# Antibody Fv mutations against a polymerase beta nucleotidyltransferase domain

The binder covers a target helix bearing aromatic and charged side chains, the loop leading into it, and acidic residues on nearby strands. The target is a polymerase beta nucleotidyltransferase domain-containing protein from Lentisphaerae bacterium RIFOXYB12_FULL_65_16.

Target sequence: MAVSETAIAKSVEILRRCGATRVVLFGSARTDPRQARDLDLACAGLSPRAFLQTVGQLLDEVEVKVDLIDLSAPTPFSRFIEETGTVIYEQRNAPPRN

Starting Fv: VH: EVQLQQSGPELVKPGASVKVSCKASGYTFTDYIMYWVKQNHGESLEWIAYILPLKGSKFYNQKFQGKATVTLDKSSSTAFMHLNSLTSEDSAVYYCARWGKYFDFWGQGTLVTVSA VL: QAVVTQESALTTSPGETVTLTCRSSTGAVLGLELANWVQEKPDHLFSGLIGVNGKQAPGVPARFSGSLTGDKAVLTITGAQTEDEAIYFCALQETEHQVFGGGTKLTVL

Predicted structure:
Amino acid sequence: MAVSETAIAKSVEILRRCGATRVVLFGSARTDPRQARDLDLACAGLSPRAFLQTVGQLLDEVEVKVDLIDLSAPTPFSRFIEETGTVIYEQRNAPPRN
Amino acid sequence: EVQLQQSGPELVKPGASVKVSCKASGYTFTDYIMYWVKQNHGESLEWIAYILPLKGSKFYNQKFQGKATVTLDKSSSTAFMHLNSLTSEDSAVYYCARWGKYFDFWGQGTLVTVSA
Amino acid sequence: QAVVTQESALTTSPGETVTLTCRSSTGAVLGLELANWVQEKPDHLFSGLIGVNGKQAPGVPARFSGSLTGDKAVLTITGAQTEDEAIYFCALQETEHQVFGGGTKLTVL
Repeated sequence: MAVSETAIAKSVEILRRCGATRVVLFGSARTDPRQARDLDLACAGLSPRAFLQTVGQLLDEVEVKVDLIDLSAPTPFSRFIEETGTVIYEQRNAPPRN
Repeated sequence: EVQLQQSGPELVKPGASVKVSCKASGYTFTDYIMYWVKQNHGESLEWIAYILPLKGSKFYNQKFQGKATVTLDKSSSTAFMHLNSLTSEDSAVYYCARWGKYFDFWGQGTLVTVSA
Repeated sequence: QAVVTQESALTTSPGETVTLTCRSSTGAVLGLELANWVQEKPDHLFSGLIGVNGKQAPGVPARFSGSLTGDKAVLTITGAQTEDEAIYFCALQETEHQVFGGGTKLTVL
């Protein structure tokens, strides 16, 4: 099943509601949305507990599989996402990126 | 078909330098991280460096700072690793490996032997 | 730098379920997105098995799965086969870098 714009919008709303300060779209949904099977998203601004709760809400409420990545730590994967991804939500006055 | 083709084995004397190449084909070179990894004769793996080909950002294991220098050529989809001031401790098999979500494709390895 | 620890060797039999573990000296493994599993077969033949979020790399048999148990990343081989005799490395993303474990030599008798 392809990732719809509705699934993306719902995922962003859940993330914003849970306190995320930035959401980045990456992976196949960014580069080839007609063929994407999973929704690859990354976010900043969530505590570890809030992150896990958000993963649970995404699983419950979004019809496609959301692979959520935490951007809080500067890892090789988070650097890759920051370089290649598209910011689709950012809170005004958000903390500076890493 | 994805392929990482490395340059051939090197037999060199202490103090010499080598440059290992890794030519990528079958995918968009700039969509993946390229890692360089050392395999010691005791079978352990050690990351050396990785490079993000889109912007050329490079990151080094502190242990290899000053020993290794990684570069790339986007037009030929080729990554390079230069090792300087070689000693017997640098004798190993060196790999390039791409990473996007998996270490799914590895080069065949380049044996570097440092012998007096 | 962080040290990533794996069992040095394990022995199993065909048809058995075997688990390999991977832990970091700097803290618990908090999620599957941080662990990768790689197989080395004879003559330095490396291939990826499990990546971010426990996903199998393309072409990997279903018997290989990645998970978390307590504070460790776990590779499970459900119904081991003789061809699974190999060295298995985990790689964890620690802060600024990727750290490999020492590898587990799996023998299938």

All structures and changes in binding are computed, not measured. Numbering is sequential along each chain, and the baseline is the best design so far.

## Heavy-chain Y50→M, L52→Y and F59→E

If heavy-chain Y50→M, L52→Y and F59→E are tested together, the mutant should fall far behind the baseline. In the starting CDR-H2, Y50 rests on target P76, L52 on target R79 and E83, and F59 on target R79. The mutant cannot be placed reliably, and no single mutation can be blamed.

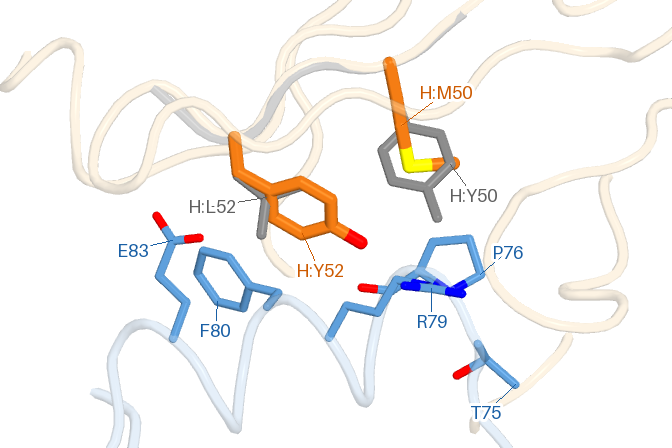
Heavy-chain L52→Y and Y50→M are overlaid on the baseline pose, with old side chains gray, new ones orange, and target residues including P76, R79 and E83 blue. Here and below, any dashes link polar atoms that lie close in one sampled model; some don't hold up in repeat predictions, and the text doesn't count them.

## Heavy-chain Y50→Q

According to the model, heavy-chain Y50→Q likely diminishes binding greatly. The mutant's pose is uncertain, but glutamine lacks the ring that lies against target P76, and aromatic rings generally pair well with proline.

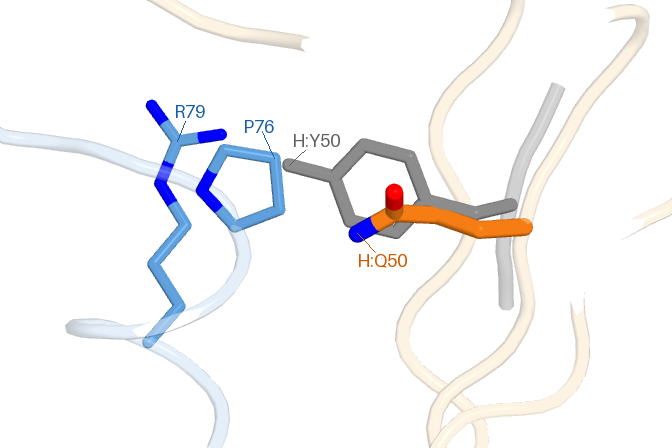
Heavy-chain Y50→Q is shown with target P76 and R79.

## Heavy-chain Y32→S and I33→F, light-chain E96→R

The complex bearing heavy-chain Y32→S and I33→F with light-chain E96→R is likely looser than the baseline complex. In CDR-H1, Y32 grazes target F80 and I33 contacts target P76 and F80. In CDR-L3, E96 meets target P74 and forms a salt bridge with target R79. Charge reversal could repel that arginine, but no dependable pose is available to support this.

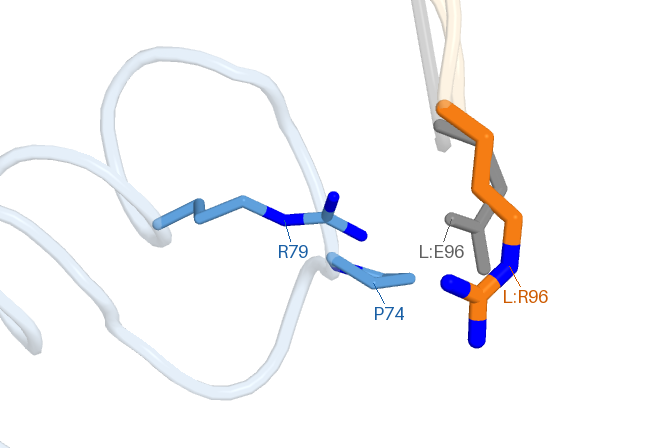
Light-chain E96→R is shown with target P74 and R79.

## Heavy-chain F59→L

Following heavy-chain F59→L, the Fv is predicted to bind much less tightly. The CDR-H2 phenylalanine lies against target R79. The mutant's placement is unresolved, but leucine may be a poor substitute for a flat ring beside arginine.

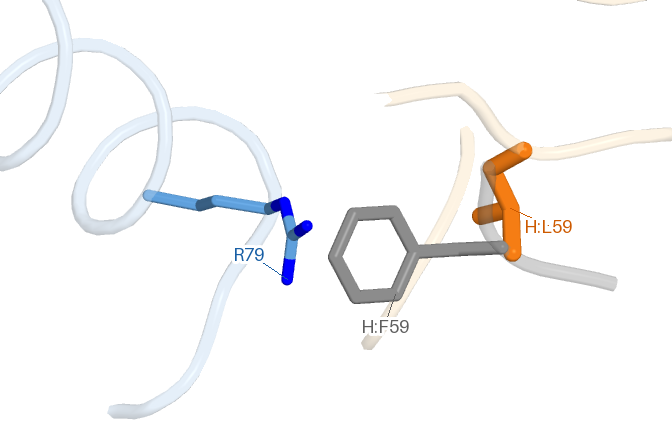
Heavy-chain F59→L is shown with target R79.

## Heavy-chain W99→F

Bearing heavy-chain W99→F, the Fv is expected to bind more strongly, and it becomes the baseline. Both rings at this CDR-H3 position contact target F77, and light-chain Q93 gains packing against target T75. The smaller side chain may let the surfaces settle together more easily.

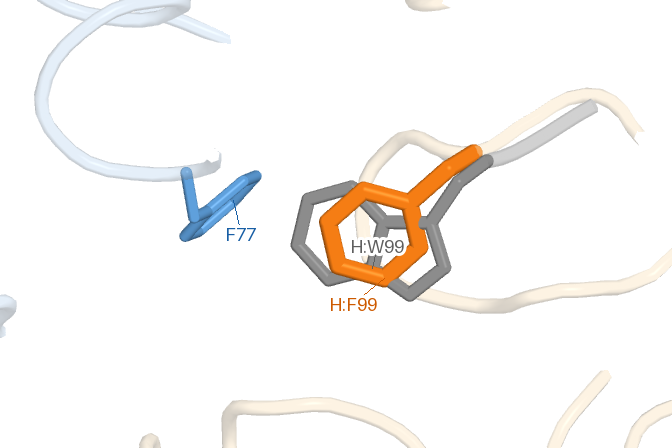
Heavy-chain W99→F is shown with target F77.

## Heavy-chain L54→I

If heavy-chain L54→I is tested, it should come out about level with the baseline. This CDR-H2 residue still touches target E83 and adds a backbone hydrogen bond to it. Some packing appears elsewhere, while light-chain Q93 loses its packing against target T75. The changes seem to balance, and leucine stays.

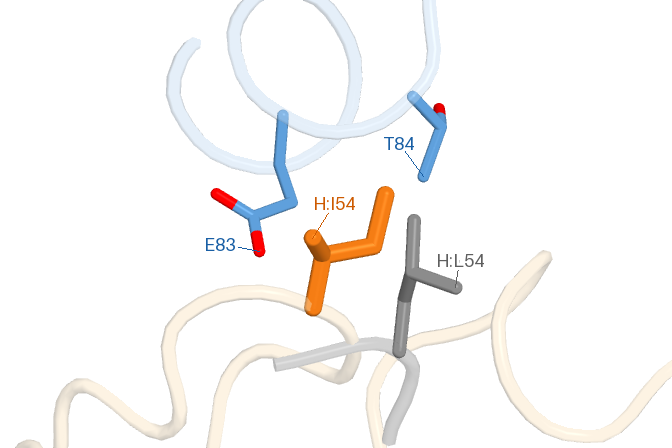
Heavy-chain L54→I is shown with target E83 and T84.

## Heavy-chain F99→N

The model suggests that heavy-chain F99→N has little effect on binding. Asparagine gives up the contact with target F77 and makes no stable replacement. The earlier gain here may therefore reflect removal of tryptophan's bulk more than packing by phenylalanine, which nevertheless stays.

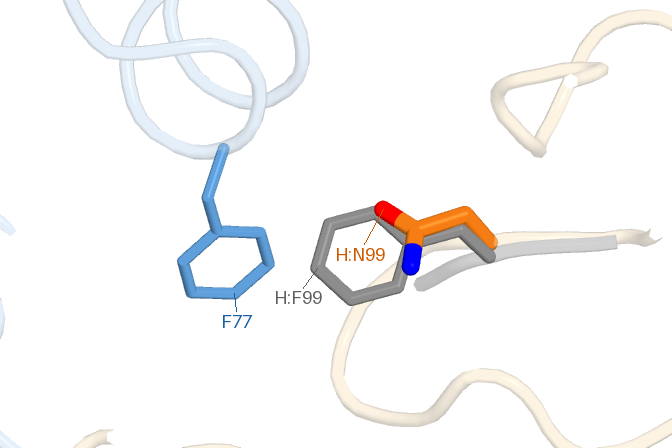
Heavy-chain F99→N is shown with target F77.

## Heavy-chain G100→F

The complex bearing heavy-chain G100→F is predicted to be far tighter, and this mutant becomes the baseline. Glycine only brushes target F77, whereas the new CDR-H3 ring reaches target F26, F77 and F80. It probably fills a hydrophobic space between a loop and the helix. Elsewhere, heavy-chain S57 gains a hydrogen bond to target E83, and light-chain E96 loses packing against target P74.

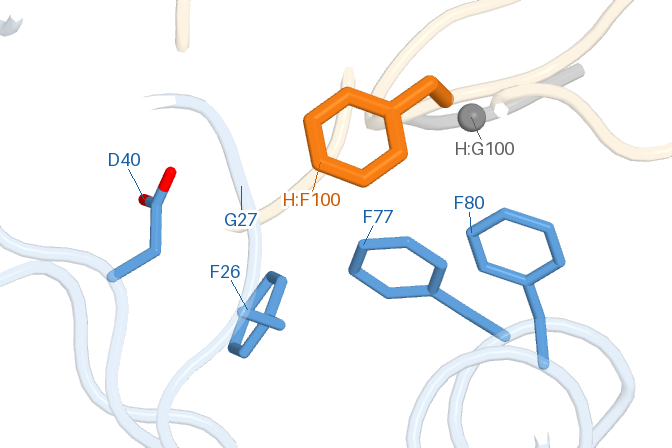
Heavy-chain G100→F is shown with target F26, F77 and F80.

## Heavy-chain S57→R, light-chain K55→R and E96→Y

Following heavy-chain S57→R with light-chain K55→R and E96→Y, the Fv is expected to bind more tightly, and all three enter the baseline. Heavy-chain R57 replaces a hydrogen bond to target E83 with a salt bridge, despite the positive target R79 nearby. Light-chain R55, in CDR-L2, keeps the salt bridge to target D67 but loses the one to target D38.

Light-chain Y96 retains the backbone hydrogen bond to target P74 and trades a salt bridge for packing against target P74 and R79. The three contributions cannot be separated.

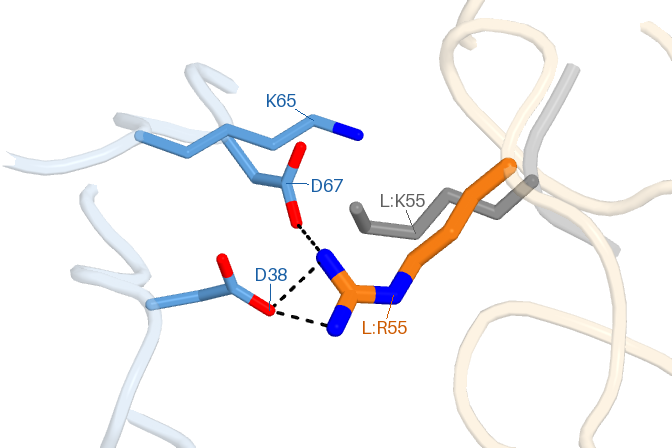
Light-chain K55→R is shown with target D38, K65 and D67.

## Heavy-chain L52→K

Bearing heavy-chain L52→K, the Fv is predicted to bind far less strongly. Lysine gains a salt bridge to target E83 but loses leucine's contact with target R79. Its heavy-chain neighbours also suffer: Y50 and K55 lose hydrogen bonds to target R79 and E83, respectively, and L54 leaves target T84. One added charge pair apparently cannot offset a disturbed CDR-H2 fit.

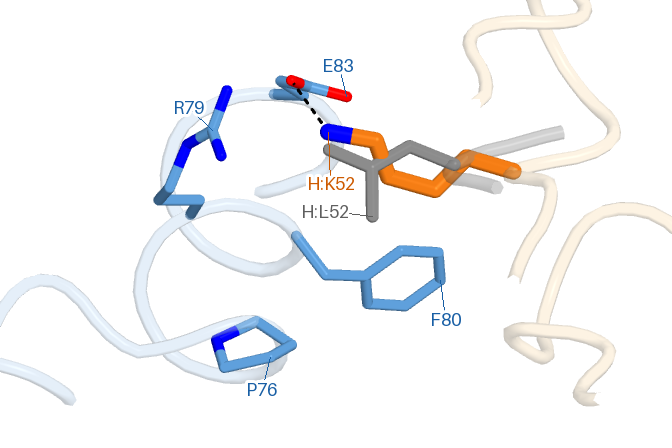
Heavy-chain L52→K is shown with target R79, F80 and E83.

## Heavy-chain F100→G

If heavy-chain F100→G is tested, it should finish far behind the baseline. Packing against target F26, G27, F77 and F80 shrinks to glancing contact with the latter two. This reversal supports the inference that filling the aromatic patch matters.

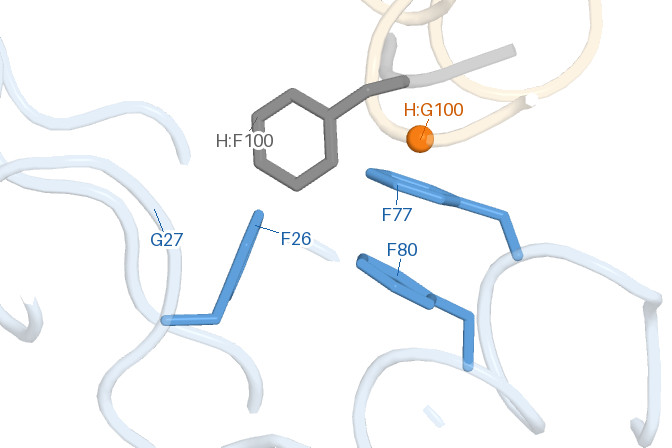
Heavy-chain F100→G is shown with target F26, G27, F77 and F80.

## Heavy-chain I33→F, light-chain R55→Y and Y96→W

According to the model, heavy-chain I33→F with light-chain R55→Y and Y96→W likely weakens binding sharply. Heavy-chain F33 adds contact with target P76, and light-chain W96 with target T75 and N98. Light-chain Y55 exchanges the salt bridge to target D67 for a hydrogen bond and packing, while light-chain Q93 loses its hydrogen bond to target T75. Crowding or these polar losses may outweigh the extra contact.

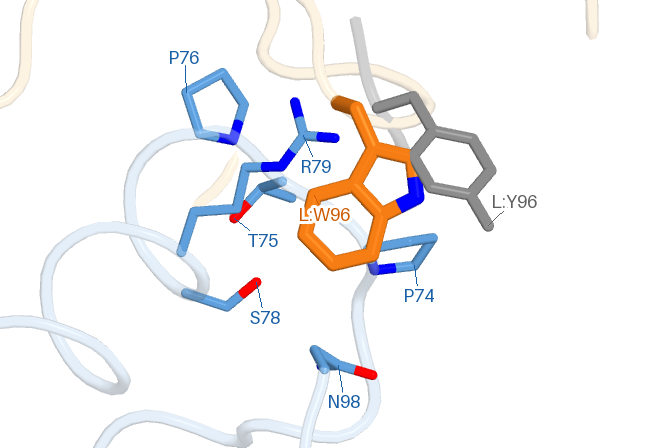
Light-chain Y96→W is shown with target P74, T75, R79 and N98.

## Heavy-chain Y50→R and F100→N, light-chain Y96→F

The complex bearing heavy-chain Y50→R and F100→N with light-chain Y96→F is predicted to be far looser. No trustworthy pose emerges. Plausible causes include losing the rings against target P76 and the aromatic patch, and placing a positive charge near target R79. The effect of removing the light-chain Y96 hydroxyl is unknown.

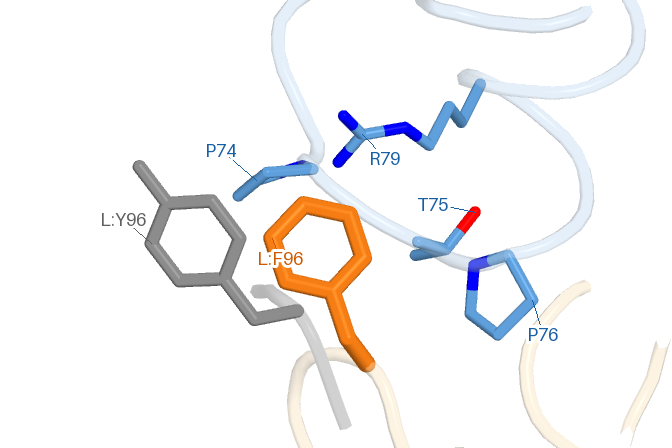
Light-chain Y96→F is shown with target P74, T75, P76 and R79.

## Heavy-chain Y50→F and F100→H, light-chain R55→I

Following heavy-chain Y50→F and F100→H with light-chain R55→I, the Fv is expected to bind much less tightly. Heavy-chain F50 still meets target P76 but cannot make the hydroxyl's bond to target R79. Heavy-chain H100 puts a more polar ring among the target phenylalanines and no longer reaches target G27. Light-chain I55 touches target D67 without a salt bridge. Any of these could contribute.

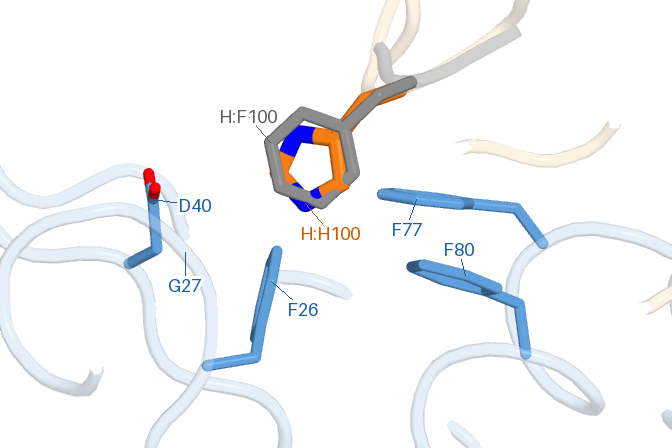
Heavy-chain F100→H is shown with target F26, G27, F77 and F80.

## Light-chain G54→S

Bearing light-chain G54→S, the Fv binds with about the same predicted strength. Neither residue at this CDR-L2 position engages the target consistently, and glycine stays.

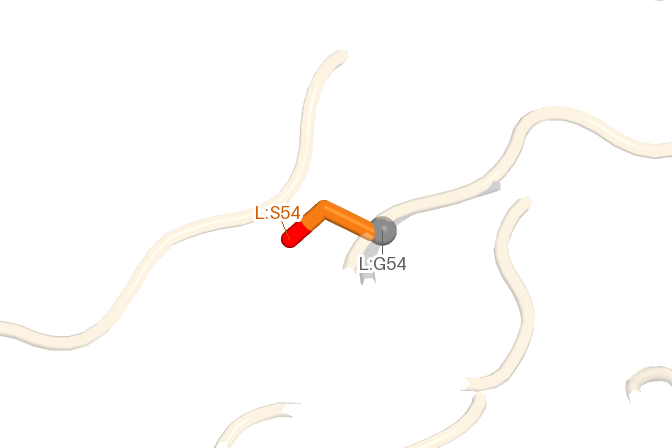
Light-chain G54→S is shown, with no target residue near enough to draw.

## Light-chain H97→Q

If light-chain H97→Q is tested, it should roughly match the baseline. Both CDR-L3 side chains only skim target P76. Light-chain N53 gains a hydrogen bond to target D67 without evident benefit, and histidine stays.

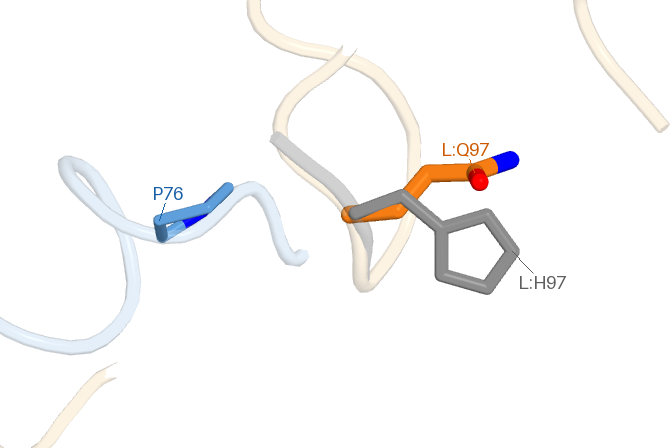
Light-chain H97→Q is shown with target P76.

## Heavy-chain L52→D and F99→S, light-chain V52→T

The model indicates that heavy-chain L52→D and F99→S with light-chain V52→T likely diminish binding greatly. The original side chains contact the target helix, and light-chain V52 also reaches target I69. All three become polar, and aspartate could repel target E83, but the uncertain pose leaves the cause open.

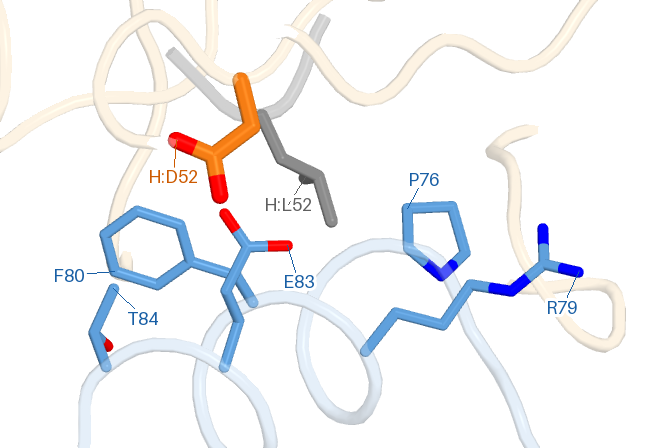
Heavy-chain L52→D is overlaid on the baseline pose beside target R79, F80 and E83.

## The final design and the target's preferences

The best design carries heavy-chain S57→R, W99→F and G100→F with light-chain K55→R and E96→Y. It is predicted to bind far better than the starting Fv, through a confidently modelled interface.

Final Fv: VH: EVQLQQSGPELVKPGASVKVSCKASGYTFTDYIMYWVKQNHGESLEWIAYILPLKGRKFYNQKFQGKATVTLDKSSSTAFMHLNSLTSEDSAVYYCARFFKYFDFWGQGTLVTVSA VL: QAVVTQESALTTSPGETVTLTCRSSTGAVLGLELANWVQEKPDHLFSGLIGVNGRQAPGVPARFSGSLTGDKAVLTITGAQTEDEAIYFCALQETYHQVFGGGTKLTVL

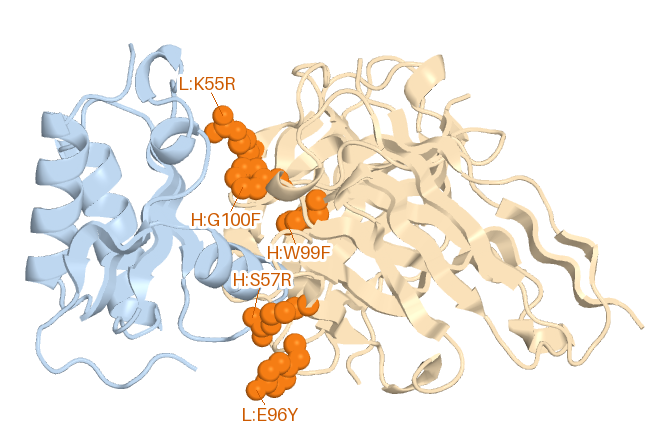
The final complex is shown with the target pale blue, the binder pale orange and the mutated side chains as orange spheres.

The predictions most clearly favor phenylalanine at heavy-chain 100, against target F26, F77 and F80. Along the helix, they favor heavy-chain tyrosine at 50, leucine at 52 and phenylalanine at 59, which together cover target P76, R79, F80 and E83. Heavy-chain 99 appears to suit something smaller than tryptophan and need not be aromatic.

Around this core, heavy-chain R57 and light-chain R55 pair with target E83 and D67, respectively, while light-chain Y96 lies against target P74 and R79. These three are supported only as a set. The predictions disfavor emptying heavy-chain 100, putting charge at heavy-chain 52, and removing the rings at heavy-chain 50 or 59. An extra salt bridge or a larger ring offers no assurance of improvement when neighbouring contacts are lost.